The target was a pyridoxamine 5'-phosphate oxidase family protein from Nocardioides, or possibly one domain of it. Its binding site combined a helical stretch with neighboring strands and loops, and the binder was a 71-residue helical miniprotein.

Target sequence: MDEHGHEDRHEHRAEVGRGQASRAGLTPLTDDECLALLSRAEVGRIAWCTSRGPVVLPVNIRLVGHAVLIRASGLSAMVAKIDAERVAVQVDHLDADRREGWSVLARGRAEVSFGPPTPGSPEPWPPGERSAAVRVTVDELSGRRLTAGQ

Starting binder sequence: SEDERMAALLEFAERKLAGAKSVEAFEEIAKRIFRKIDEDFPETEAKRALRKTVAKMIKHYLPVLKKRLAQ

Folding the sequences together gives this model.
């Protein structure tokens, strides 16, 4: 069975093992699915725009409510640059053998604070004990699930 | 690189502000840090980011110092 408008229909392979009839696809995730996946993540990427273009760096994260907490190891240029800026936080998982996975993008405003660590803050992936914390208040979520073709 | 110089300045600023022994010393340290930022980072983006972050440090550390001195 090939290309038909179907809302919840199983794919079926008419006649032949044609690779394109059941190829891998990307389907959108709901906001609730995005939150669930994001809540299990411990590592992600933060992205922001500069006058020279976008920058992306790996970070340790933890979702608490609708905020992504990021623990920076020490004071860095990143911490200074992202404060009060709109940023994106991305997490994903890919099982290369099964060609399956998902990706979640959370967008919001970053706020840098100083003081004792907030309960629930992530442990930094590299060791660190600086007092700076980054909180991204999420106001946009999107995500996609990759499913393998059979 | 500029990022390394920014990080070094921020680490210096936090150490000096957190270690100040009086409000007068704290305020003098803060003035010196802002001058250093303006002199060493003339590029508008870096200067703005550094000044904003140091202002947040001051907002955090000055009340801590005042509370400690009142004890």
């Amino acid at each position: 069975m090939d290309e038909h408008g179907h809302e919840d229909r199983h794919e079926h392979r008419a006649e032949v093992g044609r690779g394109q009839a059941s190829r891998a696809g990307l389907t959108p995730l709901t906001d609730d699915e995005c939150l669930a996946l994001l809540s299990r993540a411990e590592v992600g990427r933060i992205a922001w725009c500069t006058s020279r273009g976008p920058v992306v760096l790996p970070v340790n994260i933890r979702l608490v409510g609708h905020a992504v907490l990021i623990r920076a190891s020490g004071l860095s240029a990143m911490v200074a640059k992202i404060d009060a800026e709109r940023v994106a936080v991305q997490v994903d998982h890919l099982d290369a053998d099964r060609r399956e996975g998902w990706s979640v993008l959370a967008r919001g405003r970053a706020e840098v604070s100083f003081g004792p660590p907030t309960p629930g803050s992530p442990e930094p992936w590299p060791p660190g004990e600086r007092s700076a914390a980054v909180r991204v208040t999420v106001d946009e979520l999107s995500g996609r699930r990759l499913t393998a073709g059979q | 690189s500029e990022d390394e110089r920014m990080a070094a300045l921020l680490e210096f600023a936090e150490r000096k502000l957190a270690g100040a022994k009086s409000v007068e010393a704290f305020e003098e340290i803060a003035k010196r840090i802002f001058r250093k930022i303006d002199e060493d980072f003339p590029e508008t983006e870096a200067k703005r980011a550094l000044r904003k972050t140091v202002a947040k440090m001051i907002k955090h550390y000055l009340p801590v110092l005042k509370k400690r001195l009142a004890q």

The target's site included helical residues Ala77, Val79, Ala80 and Lys81, strand residues Ala84, Glu85, Val112 and Phe114, and loop residues Thr50, Ser51, Leu75, Ser76, Asp83 and Ser131. The binder faced it with its first and third helices. All structures and outcomes here came from computed predictions, not from measurements of binding. Each variant was built on and compared with the reference, the best design up to that point.

## Variant 1: K56L

K56L lowered the predicted affinity. Lys56, in the binder's third helix, had formed a salt bridge with target Asp83, hydrogen-bonded to the Val112 backbone and rested against Phe114. Leucine, which cannot make those polar interactions, kept no steady contact, and the pose shifted. The lysine probably helped to position the binder.

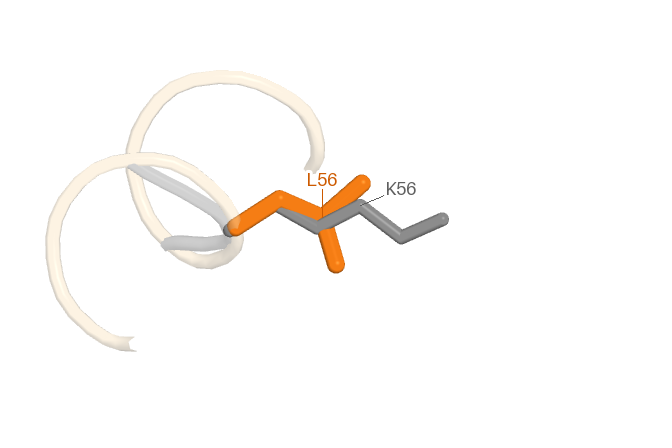
K56L, with the old binder laid onto the new pose, shows the old side chain in gray and the new in orange, with no target residue (blue in other close-ups) near enough to draw. Here and below, any dashes link polar atoms that lie close in one sampled model; the text follows the consensus of the predictions, so the two can differ.

## Variant 2: E45D

E45D was predicted to be neutral. Aspartate at this third-helix position preserved the glutamate's hydrogen bond to target Ser51, so the shorter carboxylate apparently served equally well. The starting design remained the reference.

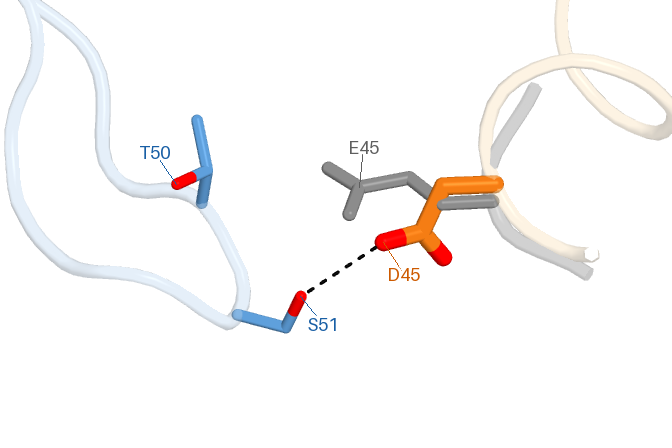
E45D is shown with target Thr50 and Ser51.

## Variant 3: E14D and A49V

Together, E14D and A49V were inferior by the score. In the first helix, Asp14 stayed against target Leu75 but traded the glutamate's hydrogen bond to Ser131 for a salt bridge with Arg130. In the third, Val49 reached target Lys81 as well as Ala80, which alanine had already touched. Additional contacts thus brought no advantage, and this variant could not separate the two edits.

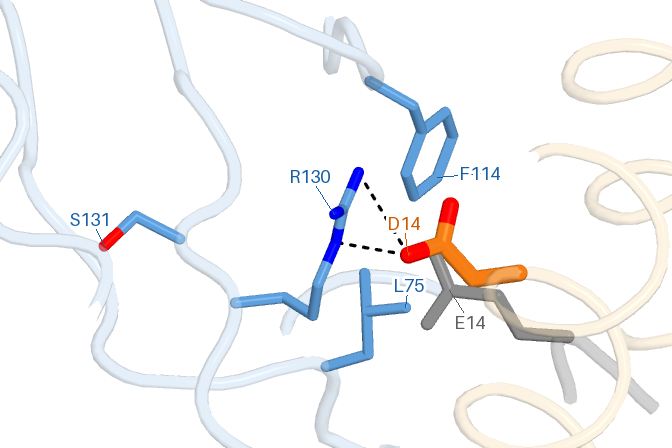
E14D is shown with target Leu75, Phe114, Arg130 and Ser131.

## Variant 4: D3E

Predicted affinity fell with D3E. Near the start of the first helix, Asp3 had lain against target Ala77 and formed a salt bridge with Lys81. Glutamate kept the Ala77 contact but lost the bridge, suggesting that side-chain length mattered even when charge was conserved.

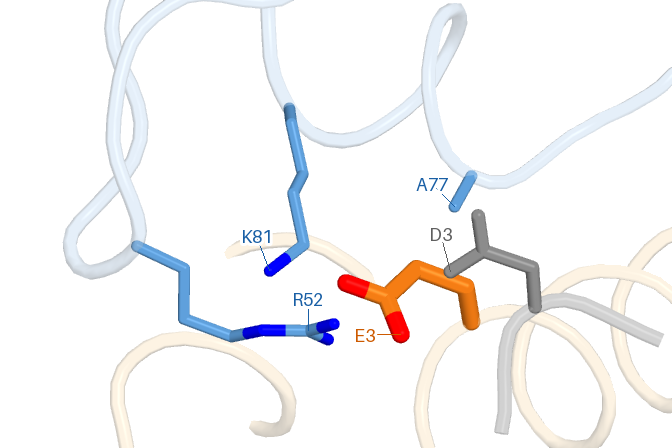
D3E is shown with target Arg52, Ala77 and Lys81.

## Variant 5: L10M

L10M was predicted to be deleterious. Leu10 of the first helix had contacted target Leu75, and the more flexible methionine also reached Ser76 and Ala80. Elsewhere, however, binder Lys52 lost its hydrogen bond to the target's Asp83 backbone. The contacts did not clearly explain the decline.

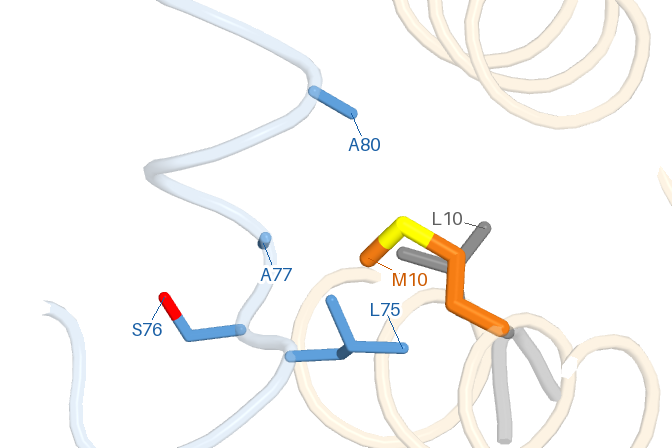
L10M is shown with target Leu75, Ser76, Ala77 and Ala80.

## Variant 6: E14G and E45F

The pair E14G and E45F gave a lower predicted affinity. Gly14 only grazed target Leu75 and Arg130, while Phe45 gave up the Ser51 hydrogen bond and settled against Lys81. The pose shifted too. The loss of polar contacts or glycine's poor helix propensity could have contributed, but neither edit was isolated.

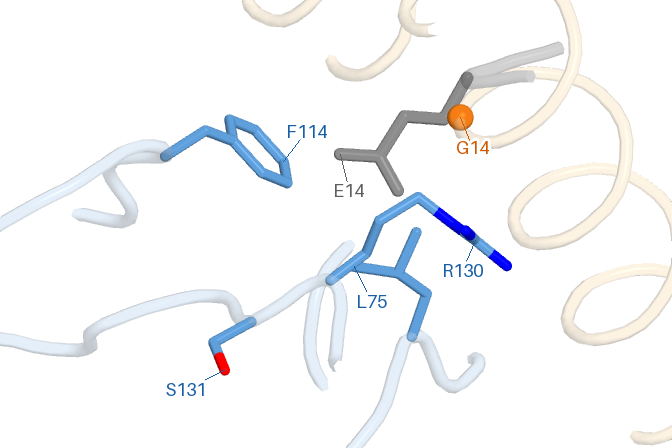
E14G is shown with target Leu75, Phe114, Arg130 and Ser131.

## Variant 7: E11M

E11M left the score essentially unchanged. Both glutamate and methionine at this first-helix position merely brushed target Leu75, so the more hydrophobic side chain found little new surface to cover.

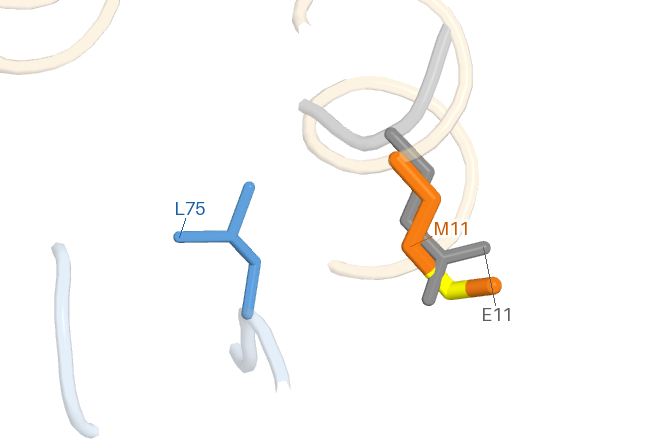
E11M is shown with target Leu75.

## Variant 8: A25E

The predicted effect of A25E was neutral. Position 25 lay in the binder's second helix, where neither residue made steady contact with the target. The added charge was presumably too far from the interface to matter.

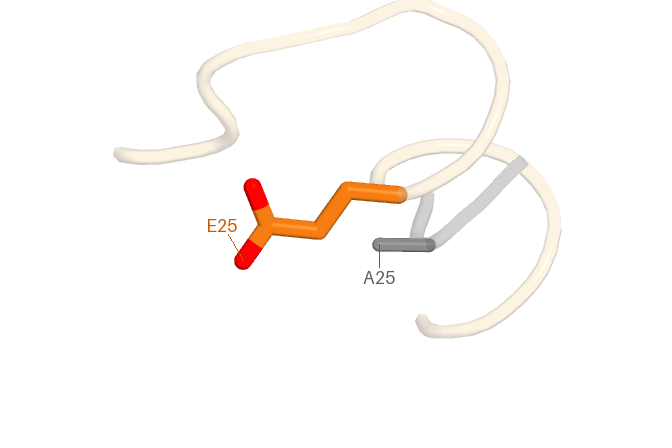
A25E is shown with no target residue close enough to draw.

## Variant 9: E14A

With E14A, predicted affinity stayed about level. Alanine lost the hydrogen bond to target Ser131 and retained only a glancing contact with Leu75. Binder Lys52 also lost its backbone hydrogen bond, while Ala7, His60 and Tyr61 gained contacts with target Ser76, Ser113 and Phe114, respectively. Glu14 appeared dispensable, although these gains may have masked a cost.

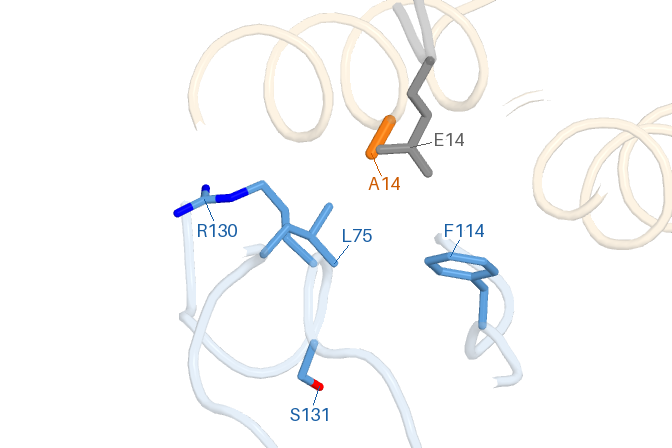
E14A is shown with target Leu75, Phe114, Arg130 and Ser131.

## Variant 10: T53I

T53I was predicted to be beneficial and became the new reference. Thr53, in the third helix, had scarcely reached target Ala80 and Phe114. Isoleucine fitted against both, and against Asp83 and Val112, while binder Lys52 gained a salt bridge with target Glu85. Replacing a small polar side chain with a larger hydrophobic one probably filled a poorly occupied, largely nonpolar patch.

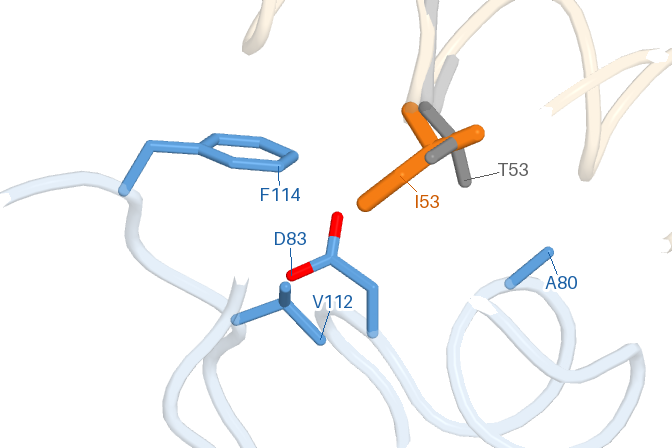
T53I is shown with target Ala80, Asp83, Val112 and Phe114.

## Variant 11: A49T

A49T was inferior to the new reference by the score. Like valine earlier, threonine extended the contact from target Ala80 to Lys81, but binder Arg48 and Lys52 lost their salt bridges with target Glu85. A β-branched side chain may have crowded this part of the interface.

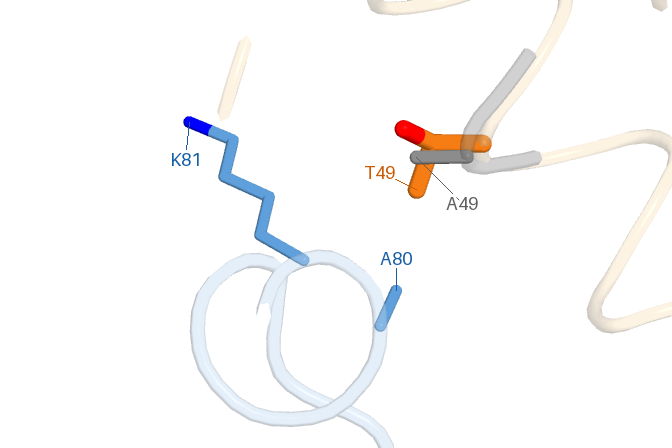
A49T is shown with target Ala80 and Lys81.

## Variant 12: K56E

K56E made little difference to predicted affinity, and the reference was retained. Lysine had bridged to target Asp83 and Glu111, bonded to the Val112 backbone and touched Phe114. Glutamate, presumably unsuited to these acidic neighbors, made no steady contact, and the binder adopted a different pose. As with K56L, removing the lysine changed the binding geometry, so the similar score did not mean that the original interface tolerated the edit.

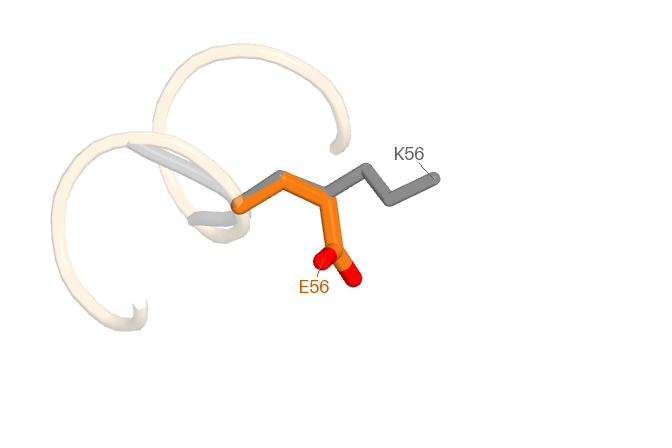
K56E is shown with the old binder laid onto the new pose and no target residue close enough to draw.

## Variant 13: E14D

On its own, E14D was predicted to be neutral. In this reference Glu14 simply lay against target Leu75, and aspartate did the same. This pointed to A49V as the likelier liability in variant 3, although the background had since changed.

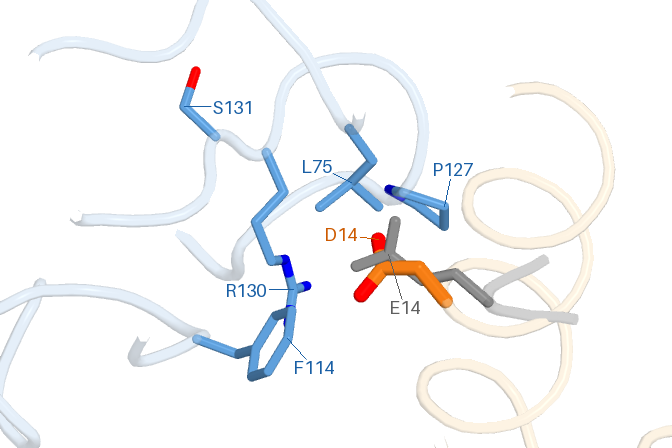
E14D is shown with target Leu75, Phe114, Pro127, Arg130 and Ser131.

## Variant 14: D3I and I53L

Combining D3I with I53L made the predicted affinity far lower. The complex could not be modelled reliably, so the new contacts were unknown. Isoleucine could not reproduce the salt bridge from Asp3 to target Lys81, and leucine might have fitted the patch around Val112 and Phe114 differently. Neither edit could be blamed alone.

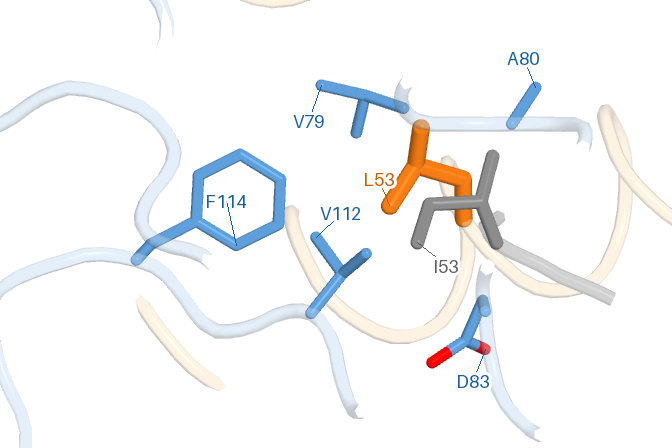
I53L is shown with target Val79, Ala80, Asp83, Val112 and Phe114.

## Variant 15: E11Q

E11Q raised the predicted affinity and was carried forward alongside T53I. Glu11 had made no steady contact in the reference, whereas Gln11 hydrogen-bonded to the backbone of target Leu75. Binder Ala7 also came against target Ser76. An amide can donate a hydrogen bond, as a charged carboxylate and methionine cannot, which plausibly explained the gain.

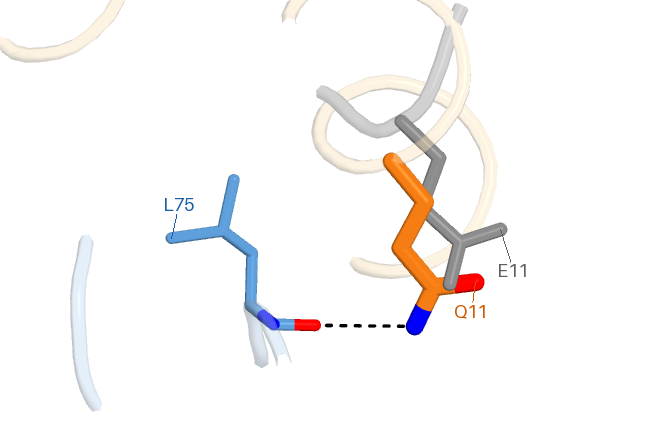
E11Q is shown with target Leu75.

## Variant 16: A7H and E45N

A7H with E45N was predicted to be strongly deleterious. His7, in the first helix, kept alanine's contact with target Ser76 and added a hydrogen bond to the Leu75 backbone. Asn45 lost the bond to target Ser51, and binder Lys52 lost its bridge to Glu85. New contacts from binder Leu10, Glu14 and Met57 did not compensate. Either the added bulk at position 7 or the lost carboxylate at position 45 might have been responsible.

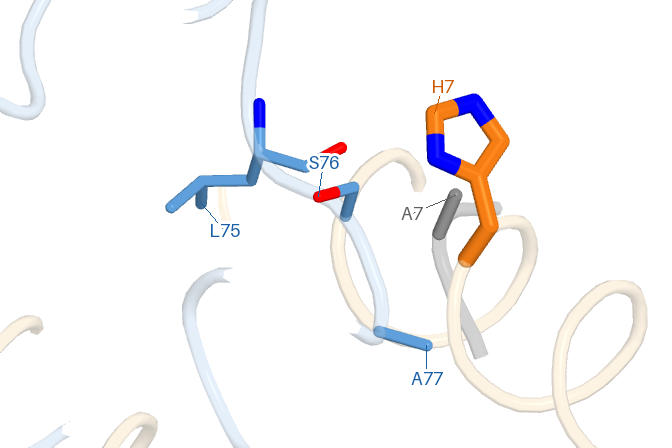
A7H is shown with target Leu75, Ser76 and Ala77.

## Variant 17: E14H and I53F

The variant carrying E14H and I53F was superior by the score and replaced the reference. Phe53 kept the isoleucine's contacts and extended them to target Leu75 and Val79. His14 lay against target Leu75 and Ser131, where glutamate had touched Leu75 and Arg130. Binder Glu45 gained a hydrogen bond to the target's Ser51 backbone, while Ala7, Leu10 and Ala49 lost contacts. Broader coverage by the aromatic ring was a plausible cause, but the edits were not tested separately.

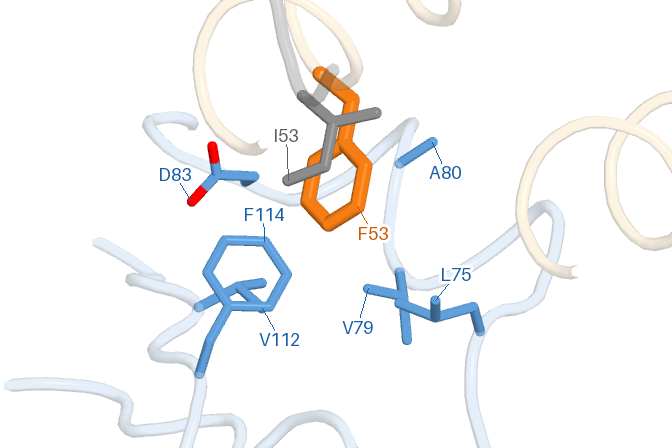
I53F is shown with target Leu75, Val79, Ala80, Asp83, Val112 and Phe114.

## What the predictions favored

Variant 17 was the best design overall. It differed from the start by E11Q, E14H and T53F, had a far higher predicted affinity, and formed a confidently modelled interface.

Final binder sequence: SEDERMAALLQFAHRKLAGAKSVEAFEEIAKRIFRKIDEDFPETEAKRALRKFVAKMIKHYLPVLKKRLAQ

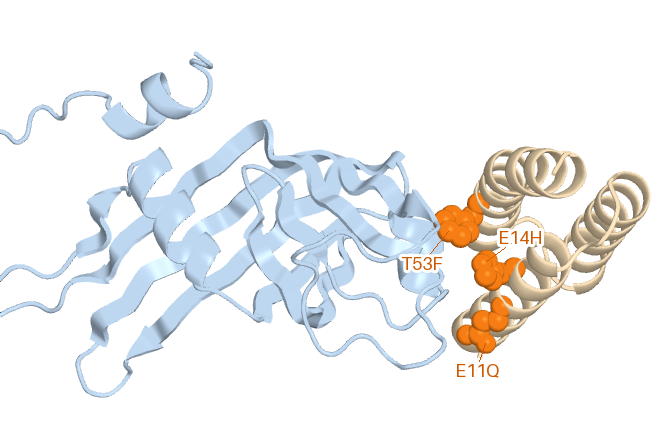
The final complex is shown with the target in pale blue, the binder in pale orange and the side chains that differ from the start as orange spheres.

The predictions favored a large hydrophobic side chain at binder position 53, covering the target patch formed by Leu75, Val79, Ala80, Val112 and Phe114. Binder Met57, His60 and Tyr61 surrounded target Phe114, and Met6 lay against Ala77 and Lys81, though none of these binder residues was varied.

Around this core, the models favored well-placed polar groups: aspartate at position 3 for target Lys81, glutamine at 11 for the Leu75 backbone, and either acidic residue at 45 for Ser51. Lysine at 56, engaging Asp83 and the Val112 backbone, appeared to maintain the pose. Position 14 accepted several side chains, with histidine in the best design.

The predictions argued against lengthening Asp3, replacing Leu10 with methionine, or putting a β-branched residue at position 49. Variants that removed the acid at 45 also scored lower, although each carried a second edit. Extra contacts alone were a poor guide, particularly when existing salt bridges or hydrogen bonds were lost.